# Mutating a nanobody against a bacterial CRM domain-containing protein

A lone phenylalanine, set in a helix, marked the site on this bacterial CRM domain-containing protein. It shared the surface with leucines, a few charged residues and a loop near the end of the chain.

Target sequence: MYEFPLTGAQRTFLRGLGQRLEPALKVGKGGLTPAFYSELQKQLRAHELVKLRFLGVERDERASLCDEIADQGRCVCVGSVGHTALFYRQNPEPAERSIALP

Starting nanobody (VHH) sequence: AVQLQASGGGFVQPGGSLRLSCAASGFTFSKYNMGWFRQAPGKEREFVSAILSIYGLTYYADSVKGRFTISRDNSKNTVYLQMNSLRAEDTATYYCAAARVVGANFNVGFDYWGQGTQVTVSS

The two are predicted to dock like this:
């Protein structure tokens, strides 16, 4: 289980940054493939914050997929709105970070 | 050495337009957030606009929203500020600035600053 504790203020800040993002990834049923996770890692390394869009996935299943993506993708789900979800991972090297958490 | 060269200022009538440019060198431009700030005589420097390295997200001070547009061209290492519907209160020295990381407060965290370019809106 990936754990990176975020405060309420940090989650609010990250959701604010993500509010206007276009989804970089799309996920349908059965879409959690090695290729999906490879692209997720690339996006997290580049930007630390990634929005994805669910395609044809019911609300309860979306919540389960967010938990699975966070665990298997080793990132934090910072929120979801409708058919989108926002994921965060801080780069371990300070020089590679793009986001300064409050 | 980092350089930020702002240009494009001048005199303009109220309602007029100007386009500011800021050419950057000495760092990897595409990885930096770019911002515009302004300072009128006797006032503190204030945030005008920012464009982030992540996804090109843009932010504007309420006083300029809808009138000013920030953009960047990573191939030219240049950030722009298109200023439309200019008012007398927009008169100031305009500074471009660069920051590696984005935080919650745009008024802090910019590490590199240009010399500025004067914008004067004469009624």

All structures and outcomes described here were computed, and none was tested experimentally. Residues are numbered sequentially along each chain, rather than by an antibody scheme.

In the starting model, the binder's CDR2 loop met target Arg20, Leu21, His47, Leu49 and Ile99, while CDR3 followed the target from Ala95 to Ala100 and reached Phe13. Each design was made from, and compared with, the best one so far, called the parent.

## p.Gly103Ala

The mutation p.Gly103Ala gave a predicted gain and was carried forward. Both glycine and alanine at this CDR3 position only grazed target Phe13 and Ala100, so the contacts did not explain the result. Alanine allows fewer backbone conformations and may have steadied the loop.

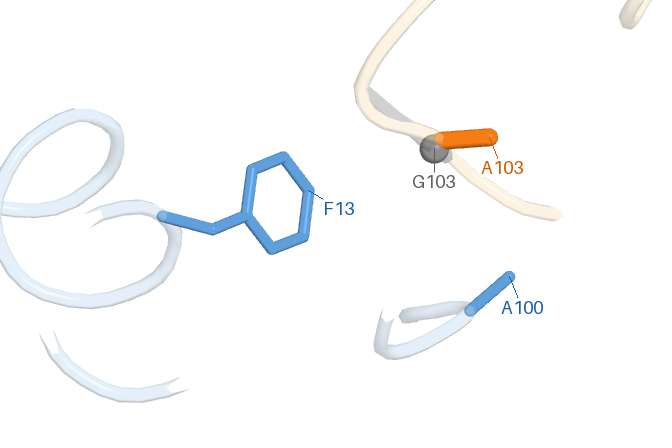
The p.Gly103Ala site beside target Phe13 and Ala100, with the old residue in gray, the new one in orange and target residues in blue. Dashes in these pictures mark polar contacts in a single prediction; the text follows the consensus of the predictions, so the two can differ.

## p.Tyr55Gly

With p.Tyr55Gly, the design ranked higher and became the parent. The CDR2 tyrosine had rested against target Leu21, His47 and Leu49 and hydrogen-bonded to the Leu49 backbone, whereas glycine merely brushed Leu21.

Other contacts shifted too. Binder Ile54 left target Ile99 and settled against Leu21 and Leu49, binder Leu57 gained packing against target Arg20, and binder Arg100 lost its hydrogen bond to the target Ala95 backbone. Removing the ring, or making the backbone more flexible, may have let the neighboring aliphatic residues fit better.

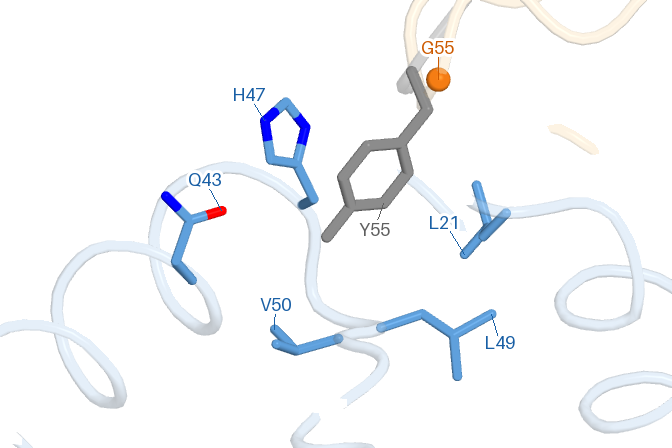
The p.Tyr55Gly site with target Leu21, Gln43, His47, Leu49 and Val50.

## p.Ala104Pro

A predicted loss followed p.Ala104Pro, so alanine stayed. This CDR3 alanine lay against target Phe13, and proline kept that contact while also reaching target Pro102. The added contact brought no benefit, and the cause of the loss was unclear.

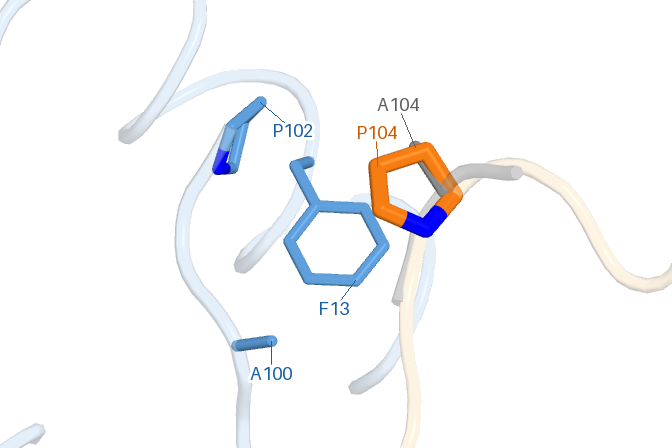
The p.Ala104Pro site with target Phe13, Ala100 and Pro102.

## p.Lys31Tyr

The p.Lys31Tyr design ranked lower and was set aside. In CDR1, lysine had formed a salt bridge with target Glu96, but tyrosine found no stable contact. The loss probably reflected the removal of a positive charge opposite the carboxylate.

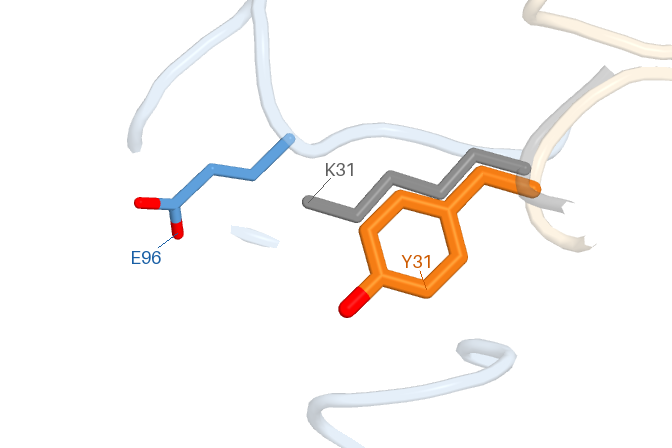
The p.Lys31Tyr site with target Glu96.

## p.Val102Ile

The mutation p.Val102Ile caused a large predicted loss and was dropped. In the parent, this CDR3 valine nestled against target Leu17 and Ile99, and its backbone hydrogen-bonded to the backbones of target Ser98 and Ala100. Isoleucine preserved the bonds but lost the packing, suggesting a space too tight for even one more carbon.

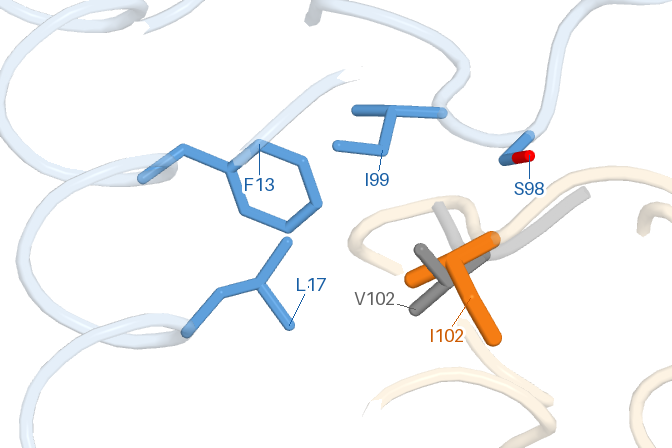
The p.Val102Ile site with target Phe13, Leu17, Ser98 and Ile99.

## p.Val101Ile

One position earlier in CDR3, p.Val101Ile ranked lower, leaving the parent unchanged. Valine and isoleucine both lay along target Ser98, Ile99 and Ala100. The extra hydrophobic bulk found no new partner, and the contacts offered no clear reason for the loss.

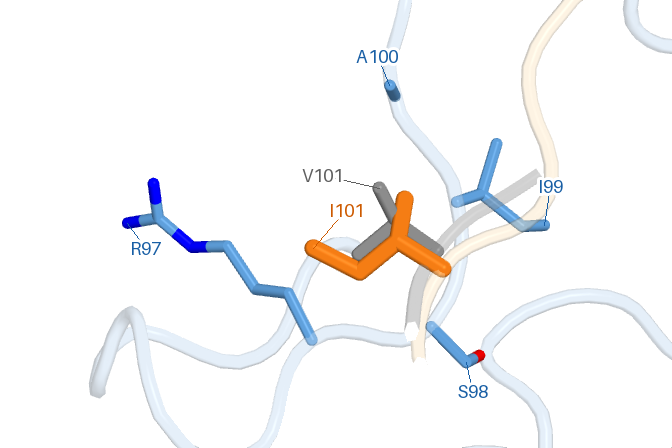
The p.Val101Ile site with target Arg97, Ser98, Ile99 and Ala100.

## p.Ala103Ser

The p.Ala103Ser design ranked about level with the parent, which was retained. Like alanine, serine made only glancing contact with target Phe13 and Ala100. Its hydroxyl appeared to be tolerated at this CDR3 position without adding anything useful.

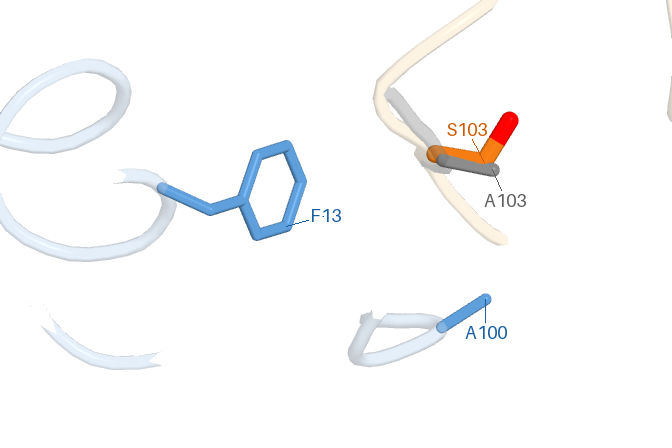
The p.Ala103Ser site with target Phe13 and Ala100.

## p.Arg100Trp

With p.Arg100Trp, the design ranked far lower and was discarded. The CDR3 arginine had hydrogen-bonded to the backbone of target Glu96 and Arg97, a role suited to its long reach and guanidinium donors. Tryptophan could not be placed reliably, so the loss of those bonds was only a plausible explanation.

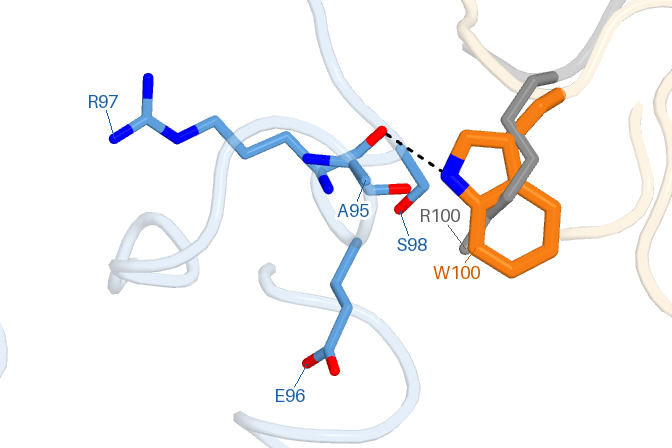
The p.Arg100Trp site with target Ala95, Glu96, Arg97 and Ser98.

## p.Val101Gln

A predicted gain followed p.Val101Gln, which joined p.Tyr55Gly + p.Gly103Ala in the parent. Glutamine kept the valine's contacts with target Ser98, Ile99 and Ala100 and extended the packing to Arg97. Since isoleucine had ranked lower here, a longer, polar side chain without a branch near the backbone seemed to suit this partly polar loop better than added hydrophobicity.

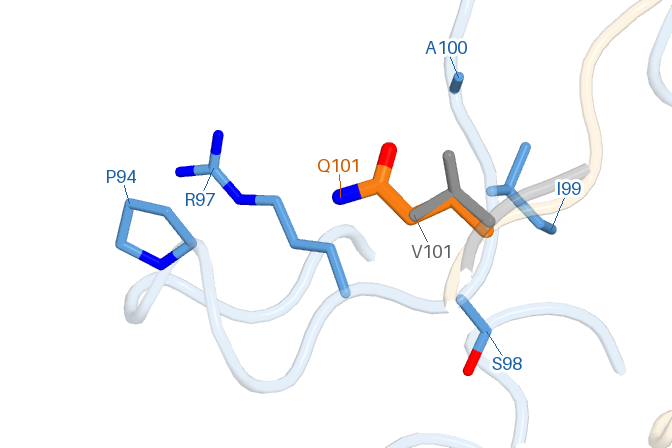
The p.Val101Gln site with target Pro94, Arg97, Ser98, Ile99 and Ala100.

## p.Thr58Asp

The mutation p.Thr58Asp left the ranking essentially unchanged and was not kept. The CDR2 backbone at this position hydrogen-bonded to target Arg20 in both designs, and aspartate added a salt bridge to it. The cost of drawing charged groups away from water may have offset their attraction.

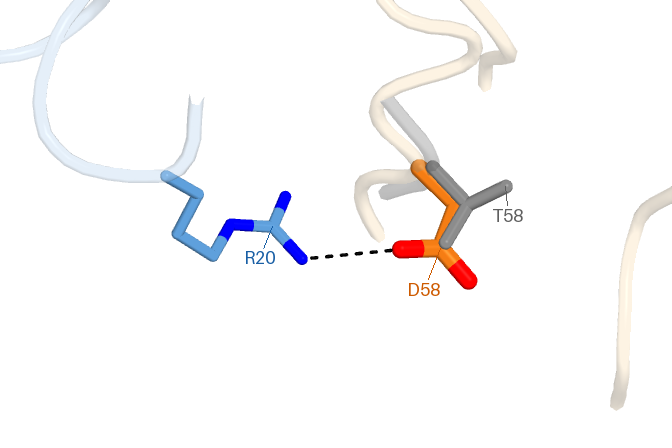
The p.Thr58Asp site with target Arg20.

## p.Val102Trp

The p.Val102Trp design showed a large predicted loss, and valine stayed. Backbone pairing with target Ser98 and Ala100 survived, but the packing against Leu17 and Ile99 disappeared, and binder Gln101 also lost its packing against target Ile99. As with isoleucine, a larger side chain apparently could not sit where valine did.

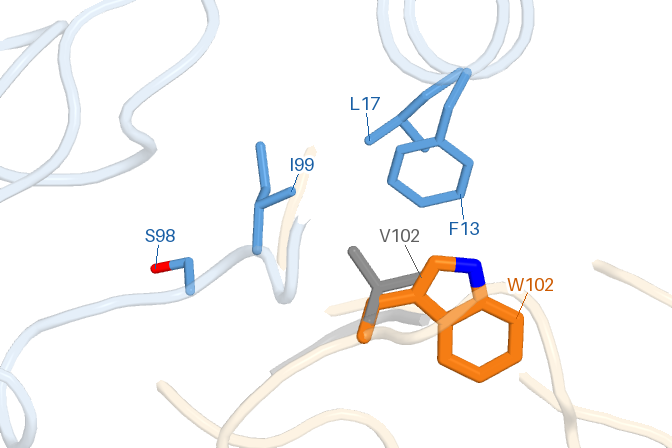
The p.Val102Trp site with target Phe13, Leu17, Ser98 and Ile99.

## p.Leu57Met

In CDR2, p.Leu57Met ranked far lower and was not carried forward. Leucine had leaned on target Arg20 and Leu21, and methionine reached these as well as Leu17. The contacts therefore did not account for the loss, although leucine's compact, branched shape may have fitted better than a flexible chain.

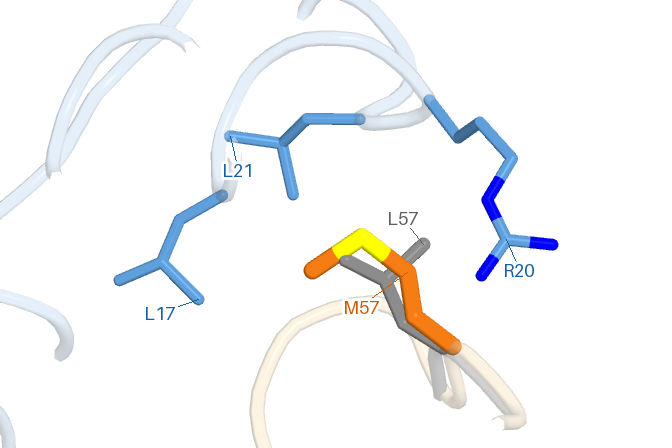
The p.Leu57Met site with target Leu17, Arg20 and Leu21.

## p.Ala104Pro in the parent carrying p.Val101Gln

This time p.Ala104Pro ranked about the same as the parent, and alanine was again retained. Proline once more added target Pro102 to the contact with Phe13. The earlier loss did not recur, which suggested that a mutation's effect could depend on the rest of the loop.

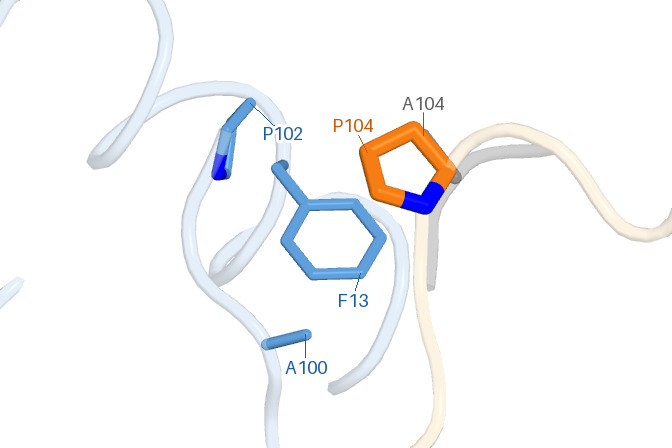
The p.Ala104Pro site with target Phe13, Ala100 and Pro102.

## p.Val108Thr

No appreciable change came from p.Val108Thr, so the parent stood. Neither valine nor the similarly shaped but polar threonine made lasting contact with the target, consistent with a CDR3 position outside the interface.

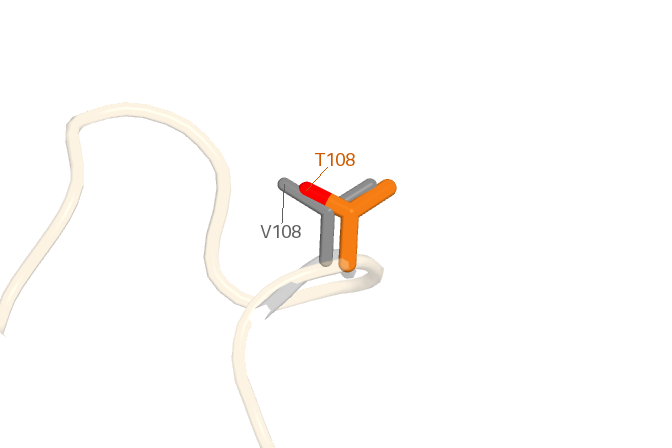
The p.Val108Thr site, with no target residue near enough to be drawn.

## p.Arg100Leu

The mutation p.Arg100Leu brought a large predicted loss and was dropped. In this parent, arginine hydrogen-bonded to target Ser98 as well as to the backbone of Glu96 and Arg97. Leucine, whose side chain cannot form hydrogen bonds, only skimmed target Ala95, Arg97 and Ser98. Together with the tryptophan result, this pointed to a need for arginine's reach and polar tip.

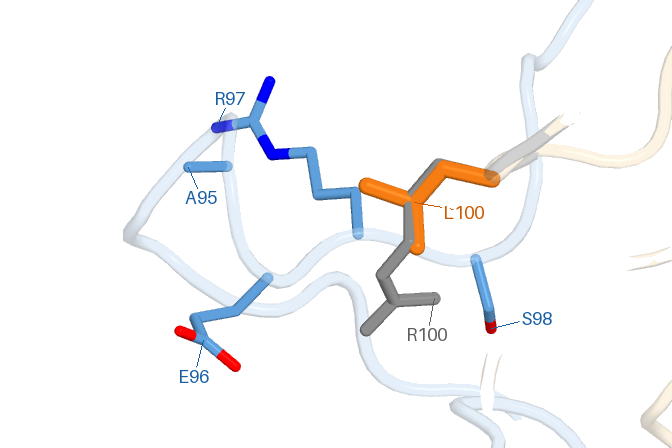
The p.Arg100Leu site with target Ala95, Glu96, Arg97 and Ser98.

## p.Leu57Tyr

The p.Leu57Tyr design ranked far lower, and leucine remained. Whereas leucine sat against target Arg20 and Leu21, the position of tyrosine was too uncertain to assign contacts. Taken with the methionine result, this suggested that the surface favored leucine's particular size and shape.

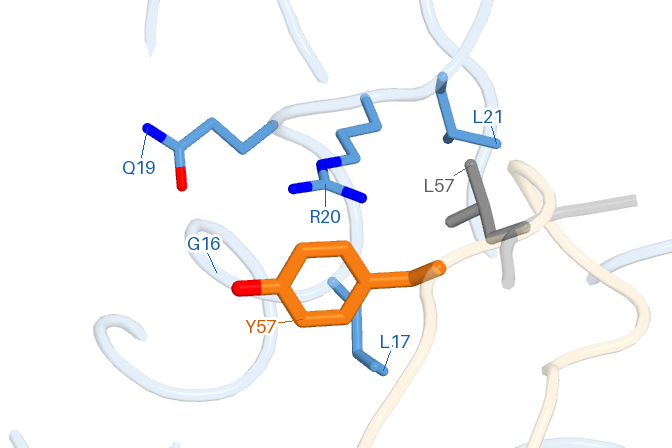
The p.Leu57Tyr site with target Gly16, Leu17, Gln19, Arg20 and Leu21.

## p.Tyr55Gly + p.Val101Gln + p.Gly103Ala

The best design overall carried p.Tyr55Gly + p.Val101Gln + p.Gly103Ala. It ranked far higher than the starting nanobody, and its interface was predicted with confidence.

Final sequence: AVQLQASGGGFVQPGGSLRLSCAASGFTFSKYNMGWFRQAPGKEREFVSAILSIGGLTYYADSVKGRFTISRDNSKNTVYLQMNSLRAEDTATYYCAAARQVAANFNVGFDYWGQGTQVTVSS

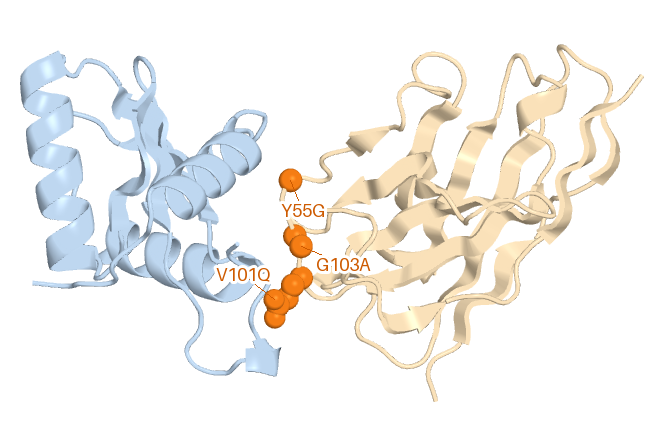
The whole final complex, with the target in pale blue, the binder in pale orange and the changes p.Tyr55Gly + p.Val101Gln + p.Gly103Ala as orange spheres.

The predictions favored a CDR3 that followed the target's loop from Arg97 to Ala100. Binder Arg100 supplied hydrogen bonds, Gln101 lay along the loop, and Val102 paired with its backbone while fitting against target Leu17 and Ile99. Near target Phe13, alanine or serine served at binder position 103, and alanine sufficed at 104.

In CDR2, they favored glycine over tyrosine at position 55, with aliphatic Ile54 against target Leu21, His47 and Leu49, and Leu57 against target Arg20 and Leu21. The backbone of binder Thr58 also engaged target Arg20, while the positive Lys31 of CDR1 complemented target Glu96.

The changes to avoid, by these predictions, were enlarging binder Val102, replacing Arg100 or Leu57 and, less severely, exchanging Lys31 for tyrosine or placing isoleucine at 101. Added contacts alone were a poor guide, and the fit of each side chain appeared to matter more.